User: What is the starting design, and how does it sit on its target, a Sushi domain-containing protein from Neogobius melanostomus?
Target sequence: YRQYSRSCLFKAISNPASCGSPPPLDNGDFISSATQFEHNTRVDYQCQSKYVMQGGPYKTCLNGVWTGEITCLKPCTINPDLMIPNKIKFKYKKDNKLYIPHNDHLTFACIRGATHDNDVDMRQECVDGVMILPRCV
Starting binder: NVLKRLIKVAKKAKFSGKLKKKTIKFFKKLFKKIMGKPKSKKQAIEGAINFMVQFEEFRRKALRQVKDEKLRKKHDKGFTKIENFLDAEKAKLQ

This is the structural model for those sequences.
């Protein structure tokens, strides 16, 4: 910001304002103990474990206003009890984990004796905590 | 013989050039490591299962880096064709 116009008028009128505390982040937080921040100061954010940051990783104080969009995107939790009514299982045994991150995929398979109804694909992506489950009959 | 056919399937997948090269390199390295000369049918099946698990991990890592939803879905369809080939080859061992 110190590389601004040579116009003395702009410099004389506009002293860049400082910022107060950075805005809170759902499912995350900023990393600083300071309560006041000068113009052009960056503050790093961190998402909670298993959340995926979209945007960031920092916000910048610009003339009293925090700028930079950050979102912490939710993991999906696949409860085995949700799978029983659909007659599905995880295709890969390693996928017995309860959490998968945003944009990760799971592949399902039918349990023995059941057949895919071909409505929802057996491979699904986690999108901000939401995953659509396939069904077998 | 299986590795050559796997590489052929990977070359036909609609990947970016960078992803295609990375995927073929991964298959060559993993095939040497896991699918050597098995001493039994049981060992061959176990190797194939392990190969499929490691391929799924590679697939997830590769797709996680693709920010564009349309491109990510396209690449995942390409990986599905490879998965179908591997499933068919694994079934021949059983």
């Amino acid at each position: 910001y110190r590389q601004y116009s040579r116009s003395c008028l702009f410099k004389a009128i506009s002293n860049p304002a400082s910022c107060g505390s950075p805005p809170p982040l759902d499912n995350g937080d900023f990393i600083s103990s300071a309560t006041q921040f000068e113009h052009n100061t960056r503050v790093d954010y961190q998402c909670q474990s298993k959340y995926v940051m979209q945007g960031g990783p920092y916000k910048t104080c610009l003339n009293g206003v925090w700028t930079g969009e950050i979102t912490c995107l939710k993991p999906c939790t696949i409860n085995p009890d949700l799978m029983i009514p659909n007659k599905i299982k995880f295709k890969y045994k390693k996928d017995n984990k309860l959490y998968i991150p945003h944009n990760d995929h799971l592949t399902f398979a039918c349990i023995r004796g059941a057949t895919h109804d071909n409505d929802v694909d057996m491979r699904q992506e986690c999108v901000d905590g939401v995953m659509i489950l396939p069904r077998c009959v | 013989n299986v590795l050559k056919r796997l590489i052929k399937v990977a070359k036909k997948a609609k990947f970016s050039g960078k992803l295609k090269k990375k995927t073929i390199k991964f298959f060559k390295k993993l095939f040497k490591k896991i699918m050597g000369k098995p001493k039994s049918k049981k060992q061959a099946i176990e190797g194939a299962i392990n190969f499929m698990v490691q391929f799924e991990e590679f697939r997830r890592k590769a797709l996680r880096q693709v920010k564009d939803e349309k491109l990510r879905k396209k690449h995942d369809k390409g990986f599905t064709k490879i998965e179908n080939f591997l499933d068919a080859e694994k079934a021949k061992l059983q």

Expert: All structures and outcomes here are computed, and none is measured. This 94-residue minibinder meets the target through helices 3 and 4. On helix 3, M52 and E56 rest against target Y92, V53 against K94 and R59 against R123. Salt bridges join binder E56 to target R123, R60 to D95 and R64 to D104, and R60 also hydrogen-bonds to the H105 backbone. On helix 4, R72 pairs with target E125, D76 with R123, and E83 and D87 with K91.

User: What happens with R to K at position 59?

Expert: Binder R59 lies against target R123, although both are positive. The mutation is predicted to diminish binding sharply, and the candidate has no reliable placement. Arginines can stack their flat guanidinium groups, so lysine may keep the repulsion while losing the stacking.

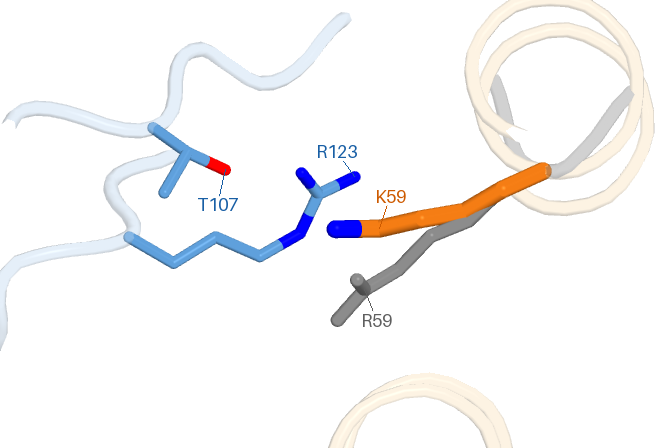
R to K at position 59, overlaid on the parent's pose, with the old side chain gray, the new one orange and target T107 and R123 blue. These views use one predicted model apiece and draw its polar contacts as dashes; only those that persist from model to model count as bonds in the text.

User: And V to A at position 53?

Expert: V53 leans on target K94, and the predicted effect of shortening it is negative. The binder's position becomes uncertain. Alanine may offer too little nonpolar surface to the lysine or to neighbouring binder residues.

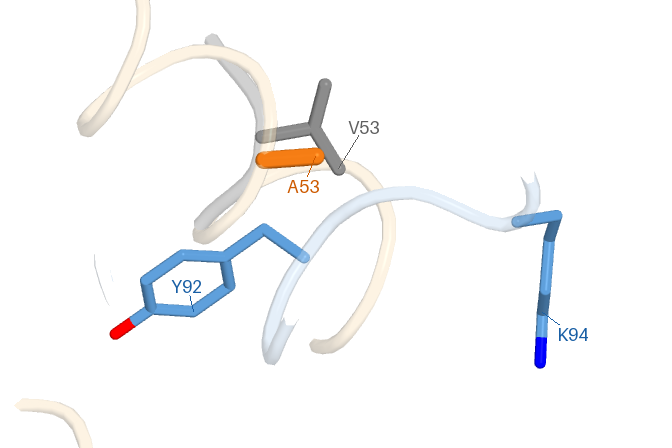
V to A at position 53, with target Y92 and K94.

User: How does E to L at position 83 fare?

Expert: E83 forms a salt bridge with target K91 and a hydrogen bond with Y92. Leucine is predicted to be very damaging, and no dependable binding mode emerges. It can make neither polar interaction, which probably explains the loss.

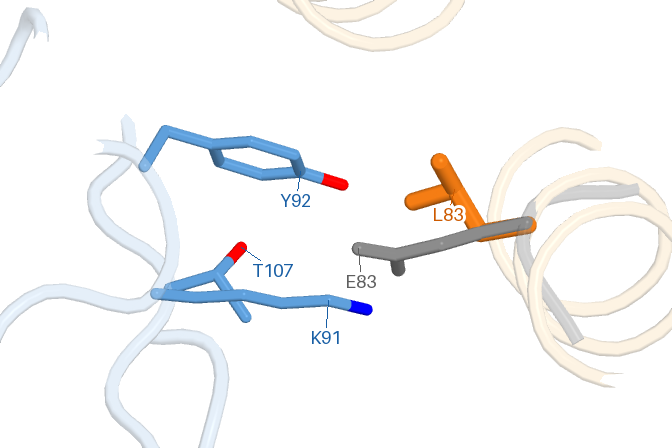
E to L at position 83, overlaid on the parent's pose, with target K91, Y92 and T107.

User: What about R to S at position 64?

Expert: R64 is salt-bridged to target D104. This mutation is predicted to boost binding, so the candidate becomes the parent sequence. S64 makes no lasting target contact, but binder R60 gains a salt bridge with D104. Removing one arginine may free the aspartate for another that is better placed.

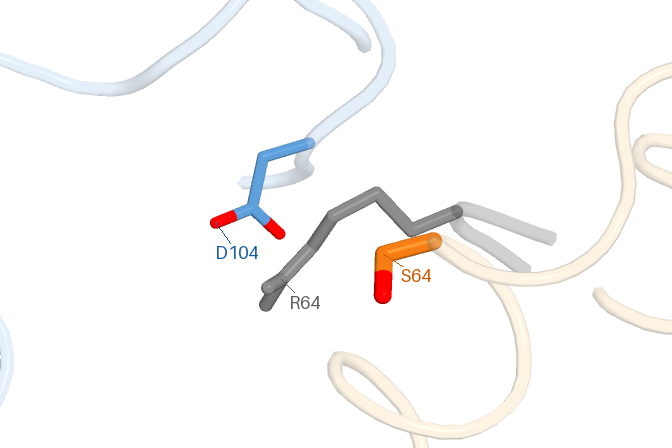
R to S at position 64, with target D104.

User: What does D to E at position 76 do?

Expert: D76 pairs with target R123. The predicted effect is strongly negative, with no trustworthy arrangement of the complex. The charge is unchanged, so the likely cause is the extra methylene carrying the carboxylate out of position.

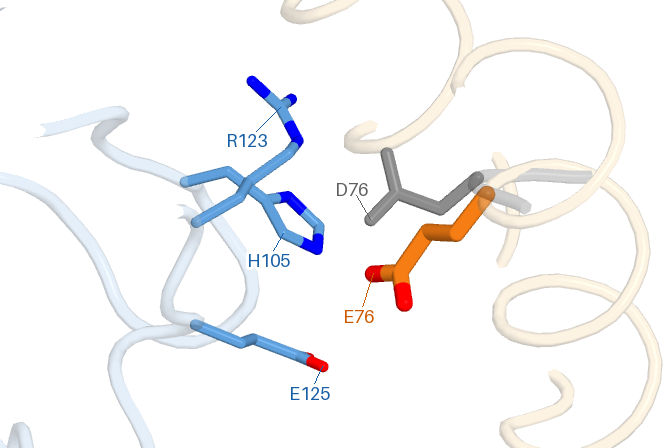
D to E at position 76, overlaid on the parent's pose, with target H105, R123 and E125.

User: And L to D at position 63?

Expert: In the parent sequence, L63 sits against target H105. Aspartate is predicted to diminish binding greatly, and the binder finds no convincing seat. A short, charged side chain is costly to shield from water and probably cannot replace leucine's contact with the ring.

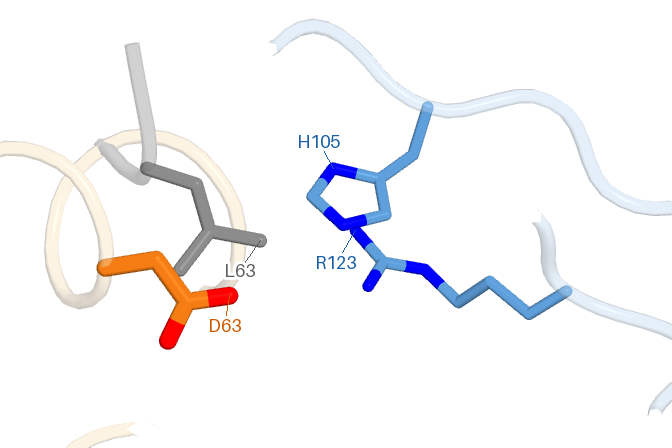
L to D at position 63, with target H105 and R123.

User: What does R to K at position 59 give now that the parent sequence carries S64?

Expert: R59 still rests on target R123, and lysine is again predicted to be highly damaging. The pose is unresolved here too, suggesting that positive charge alone is insufficient in either background.

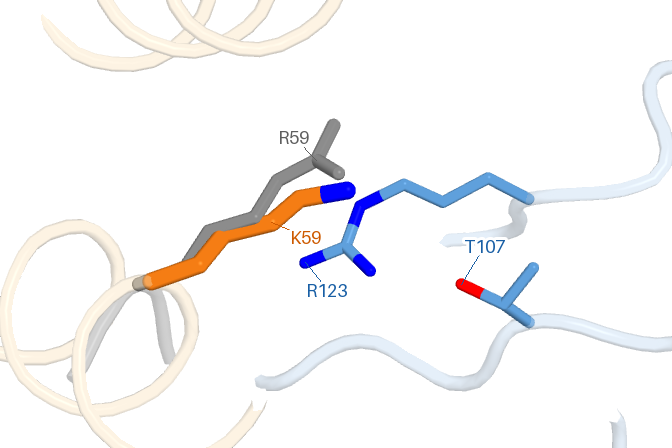
R to K at position 59, overlaid on the parent's pose, with target T107 and R123.

User: How about V to S at position 53?

Expert: The valine touches target K94. Serine has a large negative predicted effect and leaves the docking uncertain. Like alanine it removes nonpolar bulk, and its polarity and modest helix preference may add to the cost.

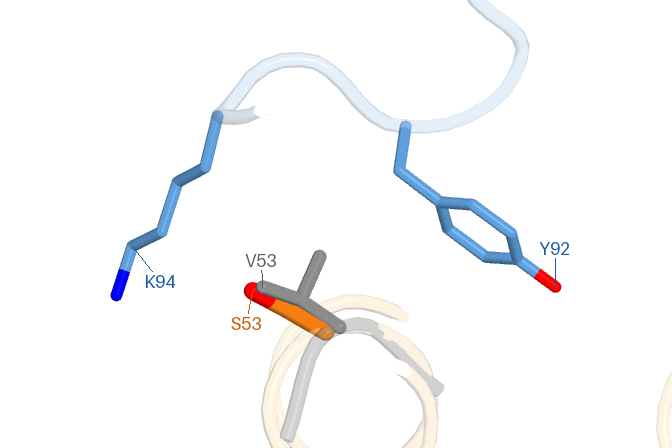
V to S at position 53, overlaid on the parent's pose, with target Y92 and K94.

User: What follows from K to R at position 73?

Expert: Binder K73, on helix 4, only grazes target E125. The mutation is predicted to diminish binding severely, leaving no credible pose. The contacts do not explain so large a loss from a swap that preserves charge.

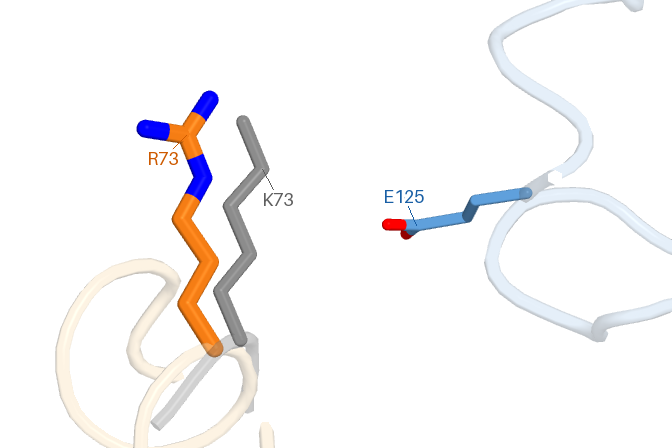
K to R at position 73, overlaid on the parent's pose, with target E125.

User: And E to T at position 83?

Expert: The glutamate engages target K91 and Y92. With threonine the predicted effect is heavily negative, and the binder cannot be placed reliably. A hydroxyl can hydrogen-bond, but this one is uncharged and probably lacks the reach.

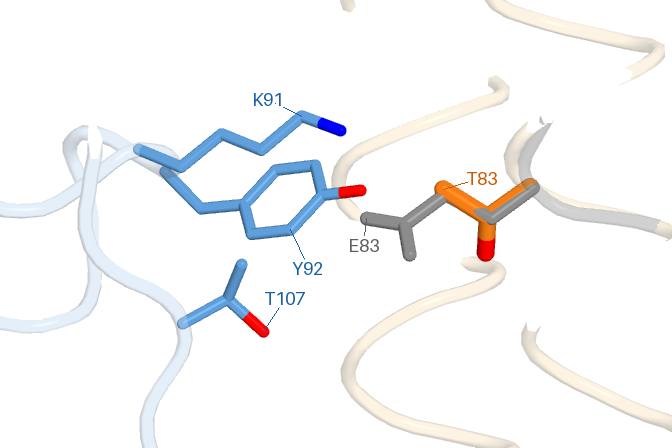
E to T at position 83, overlaid on the parent's pose, with target K91, Y92 and T107.

User: What about E to V at position 83?

Expert: This replaces the same partner of target K91 and Y92, and is predicted to be very damaging. No clear binding mode remains. Leucine, threonine and valine differ in size and polarity, so the missing carboxylate is the likeliest shared cause.

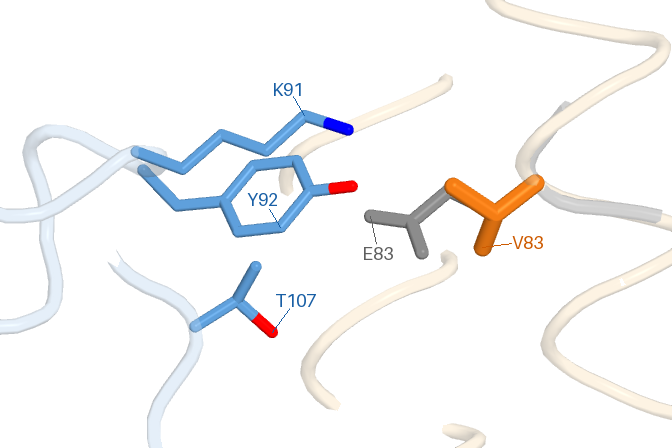
E to V at position 83, overlaid on the parent's pose, with target K91, Y92 and T107.

User: How does R to Q at position 59 turn out?

Expert: The arginine flanks the like-charged target R123. Glutamine is predicted to diminish binding markedly, and the complex has no settled geometry. Removing the repulsion does not seem to compensate for losing arginine's length and broad, flat tip.

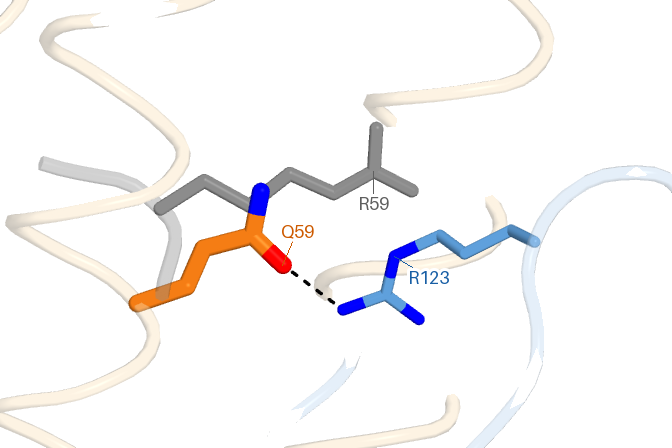
R to Q at position 59, with target R123.

User: And R to E at position 72?

Expert: R72 lies against target N103 and H105 and forms a salt bridge with E125. Reversing its charge is predicted to be highly damaging, with no dependable pose. Glutamate would probably repel E125 and cover less of the neighbouring strand.

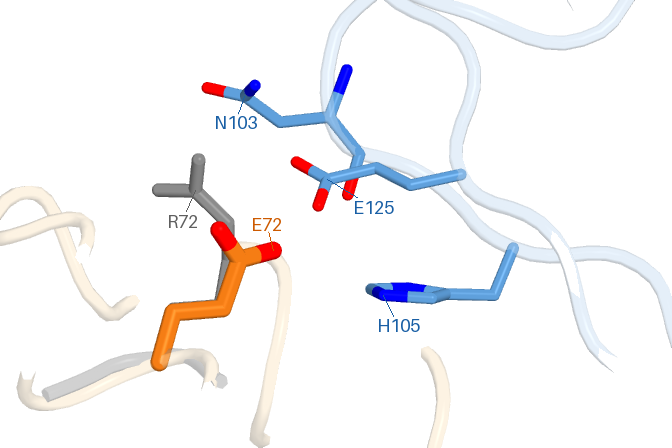
R to E at position 72, overlaid on the parent's pose, with target N103, H105 and E125.

User: What happens with E to D at position 56?

Expert: E56 touches target Y92 and pairs with R123, while sitting near the like-charged D95. The mutation is predicted to be advantageous, and this candidate, which retains S64, becomes the parent sequence. D56 keeps the Y92 and R123 contacts without the close approach to D95, so the shorter acid may relieve repulsion.

Nearby contacts shift too. Binder E57 gains a salt bridge with target K93. Binder R60 loses its bridge to D95 and moves away from the positive K97, but nears the equally positive K93. V53 no longer touches K94, so that contact alone may not explain the earlier losses at position 53.

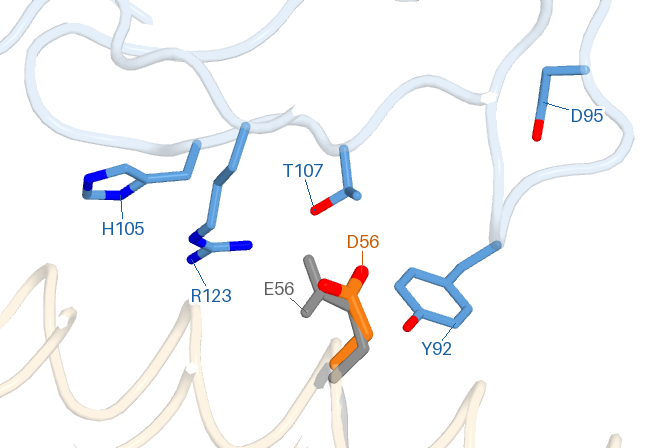
E to D at position 56, with target Y92, D95, H105, T107 and R123.

User: How about I to E at position 49?

Expert: I49, on helix 3, has no persistent contact with the target. Glutamate is predicted to be tolerated, with essentially no change, and is not carried forward. E49 makes no stable contact either, though the bridge from binder E57 to target K93 disappears. Position 49 presumably lies outside the working interface.

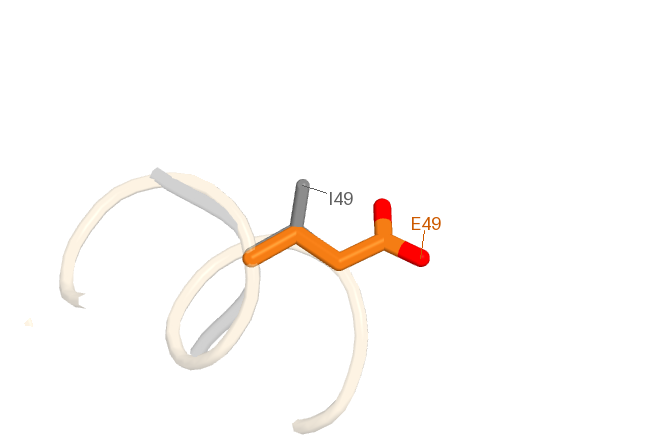
I to E at position 49, with no target residue near enough to be drawn.

User: And S to I at position 64?

Expert: S64 has no regular partner on the target. The predicted effect is positive, making this candidate the parent sequence. I64 nestles against target N103 and D104, and binder R72 gains contact with H105. Isoleucine plausibly adds contact surface without competing with R60 for the aspartate's charge.

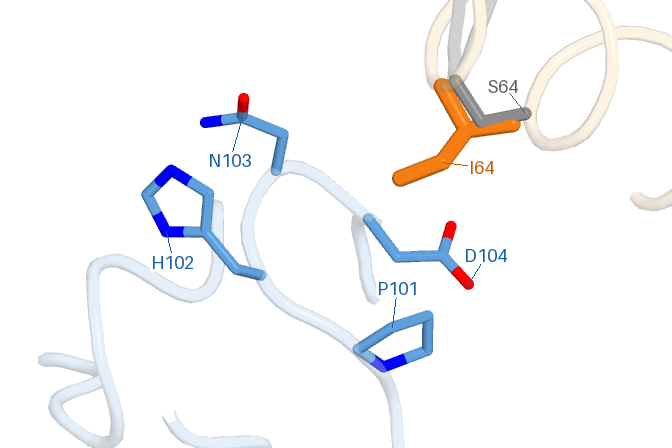
S to I at position 64, with target P101, H102, N103 and D104.

User: What does R to L at position 59 do?

Expert: R59 remains alongside target R123. Leucine is predicted to diminish binding drastically, and the binder's placement is unreliable. Nonpolar bulk substitutes no better than lysine's charge or glutamine's amide, which suggests a specific need for the guanidinium group.

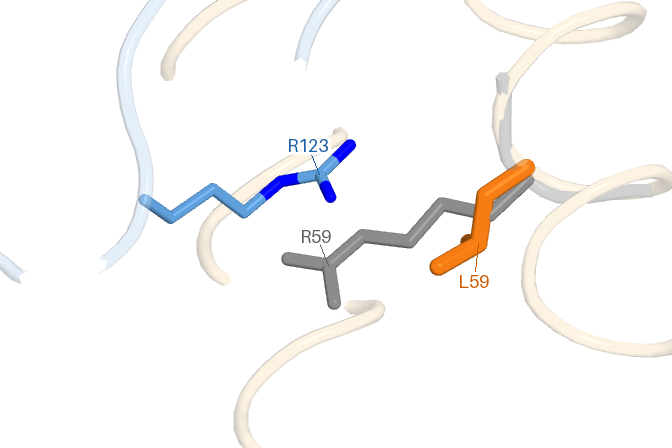
R to L at position 59, overlaid on the parent's pose, with target R123.

User: Which design is best overall?

Expert: It carries E to D at position 56 and R to I at position 64, the latter reached through serine. Its predicted binding is far better than the starting design's, and its interface is modelled with confidence.
Final binder: NVLKRLIKVAKKAKFSGKLKKKTIKFFKKLFKKIMGKPKSKKQAIEGAINFMVQFDEFRRKALIQVKDEKLRKKHDKGFTKIENFLDAEKAKLQ

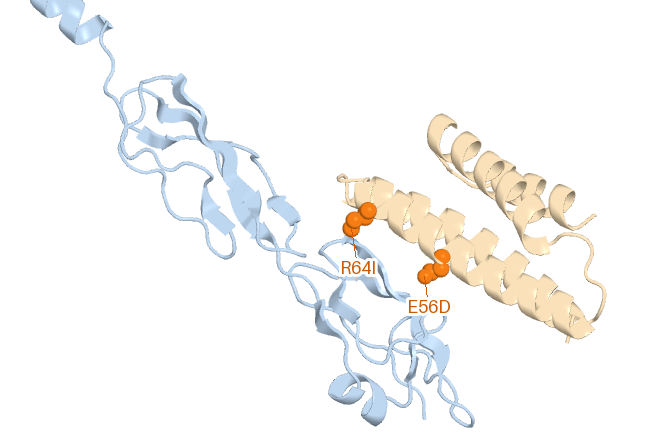
The whole final complex, with the target pale blue, the binder pale orange and side chains that differ from the start as orange spheres.

User: What does this target want from a binder?

Expert: The predictions favor closely fitted charged side chains with nonpolar support. Around target R123, they favor short acids at binder positions 56 and 76 and arginine at 59. At the loop holding K91 and Y92, they favor glutamate at 83. M52, E57 and D87 also contact this loop, though no candidate changes them.

Along the target's strands, the favored pattern is arginine at 72 for E125, leucine at 63 against H105 and isoleucine at 64 against N103 and D104. R60, also never mutated, pairs with D104 and holds the H105 backbone.

The predictions argue against lysine, glutamine or leucine at 59, uncharged residues at 83, acids at 63 or 72, a longer acid at 76, smaller residues at 53 and arginine at 73. Preserving charge is no guarantee on this surface, where side-chain length and shape appear to matter too.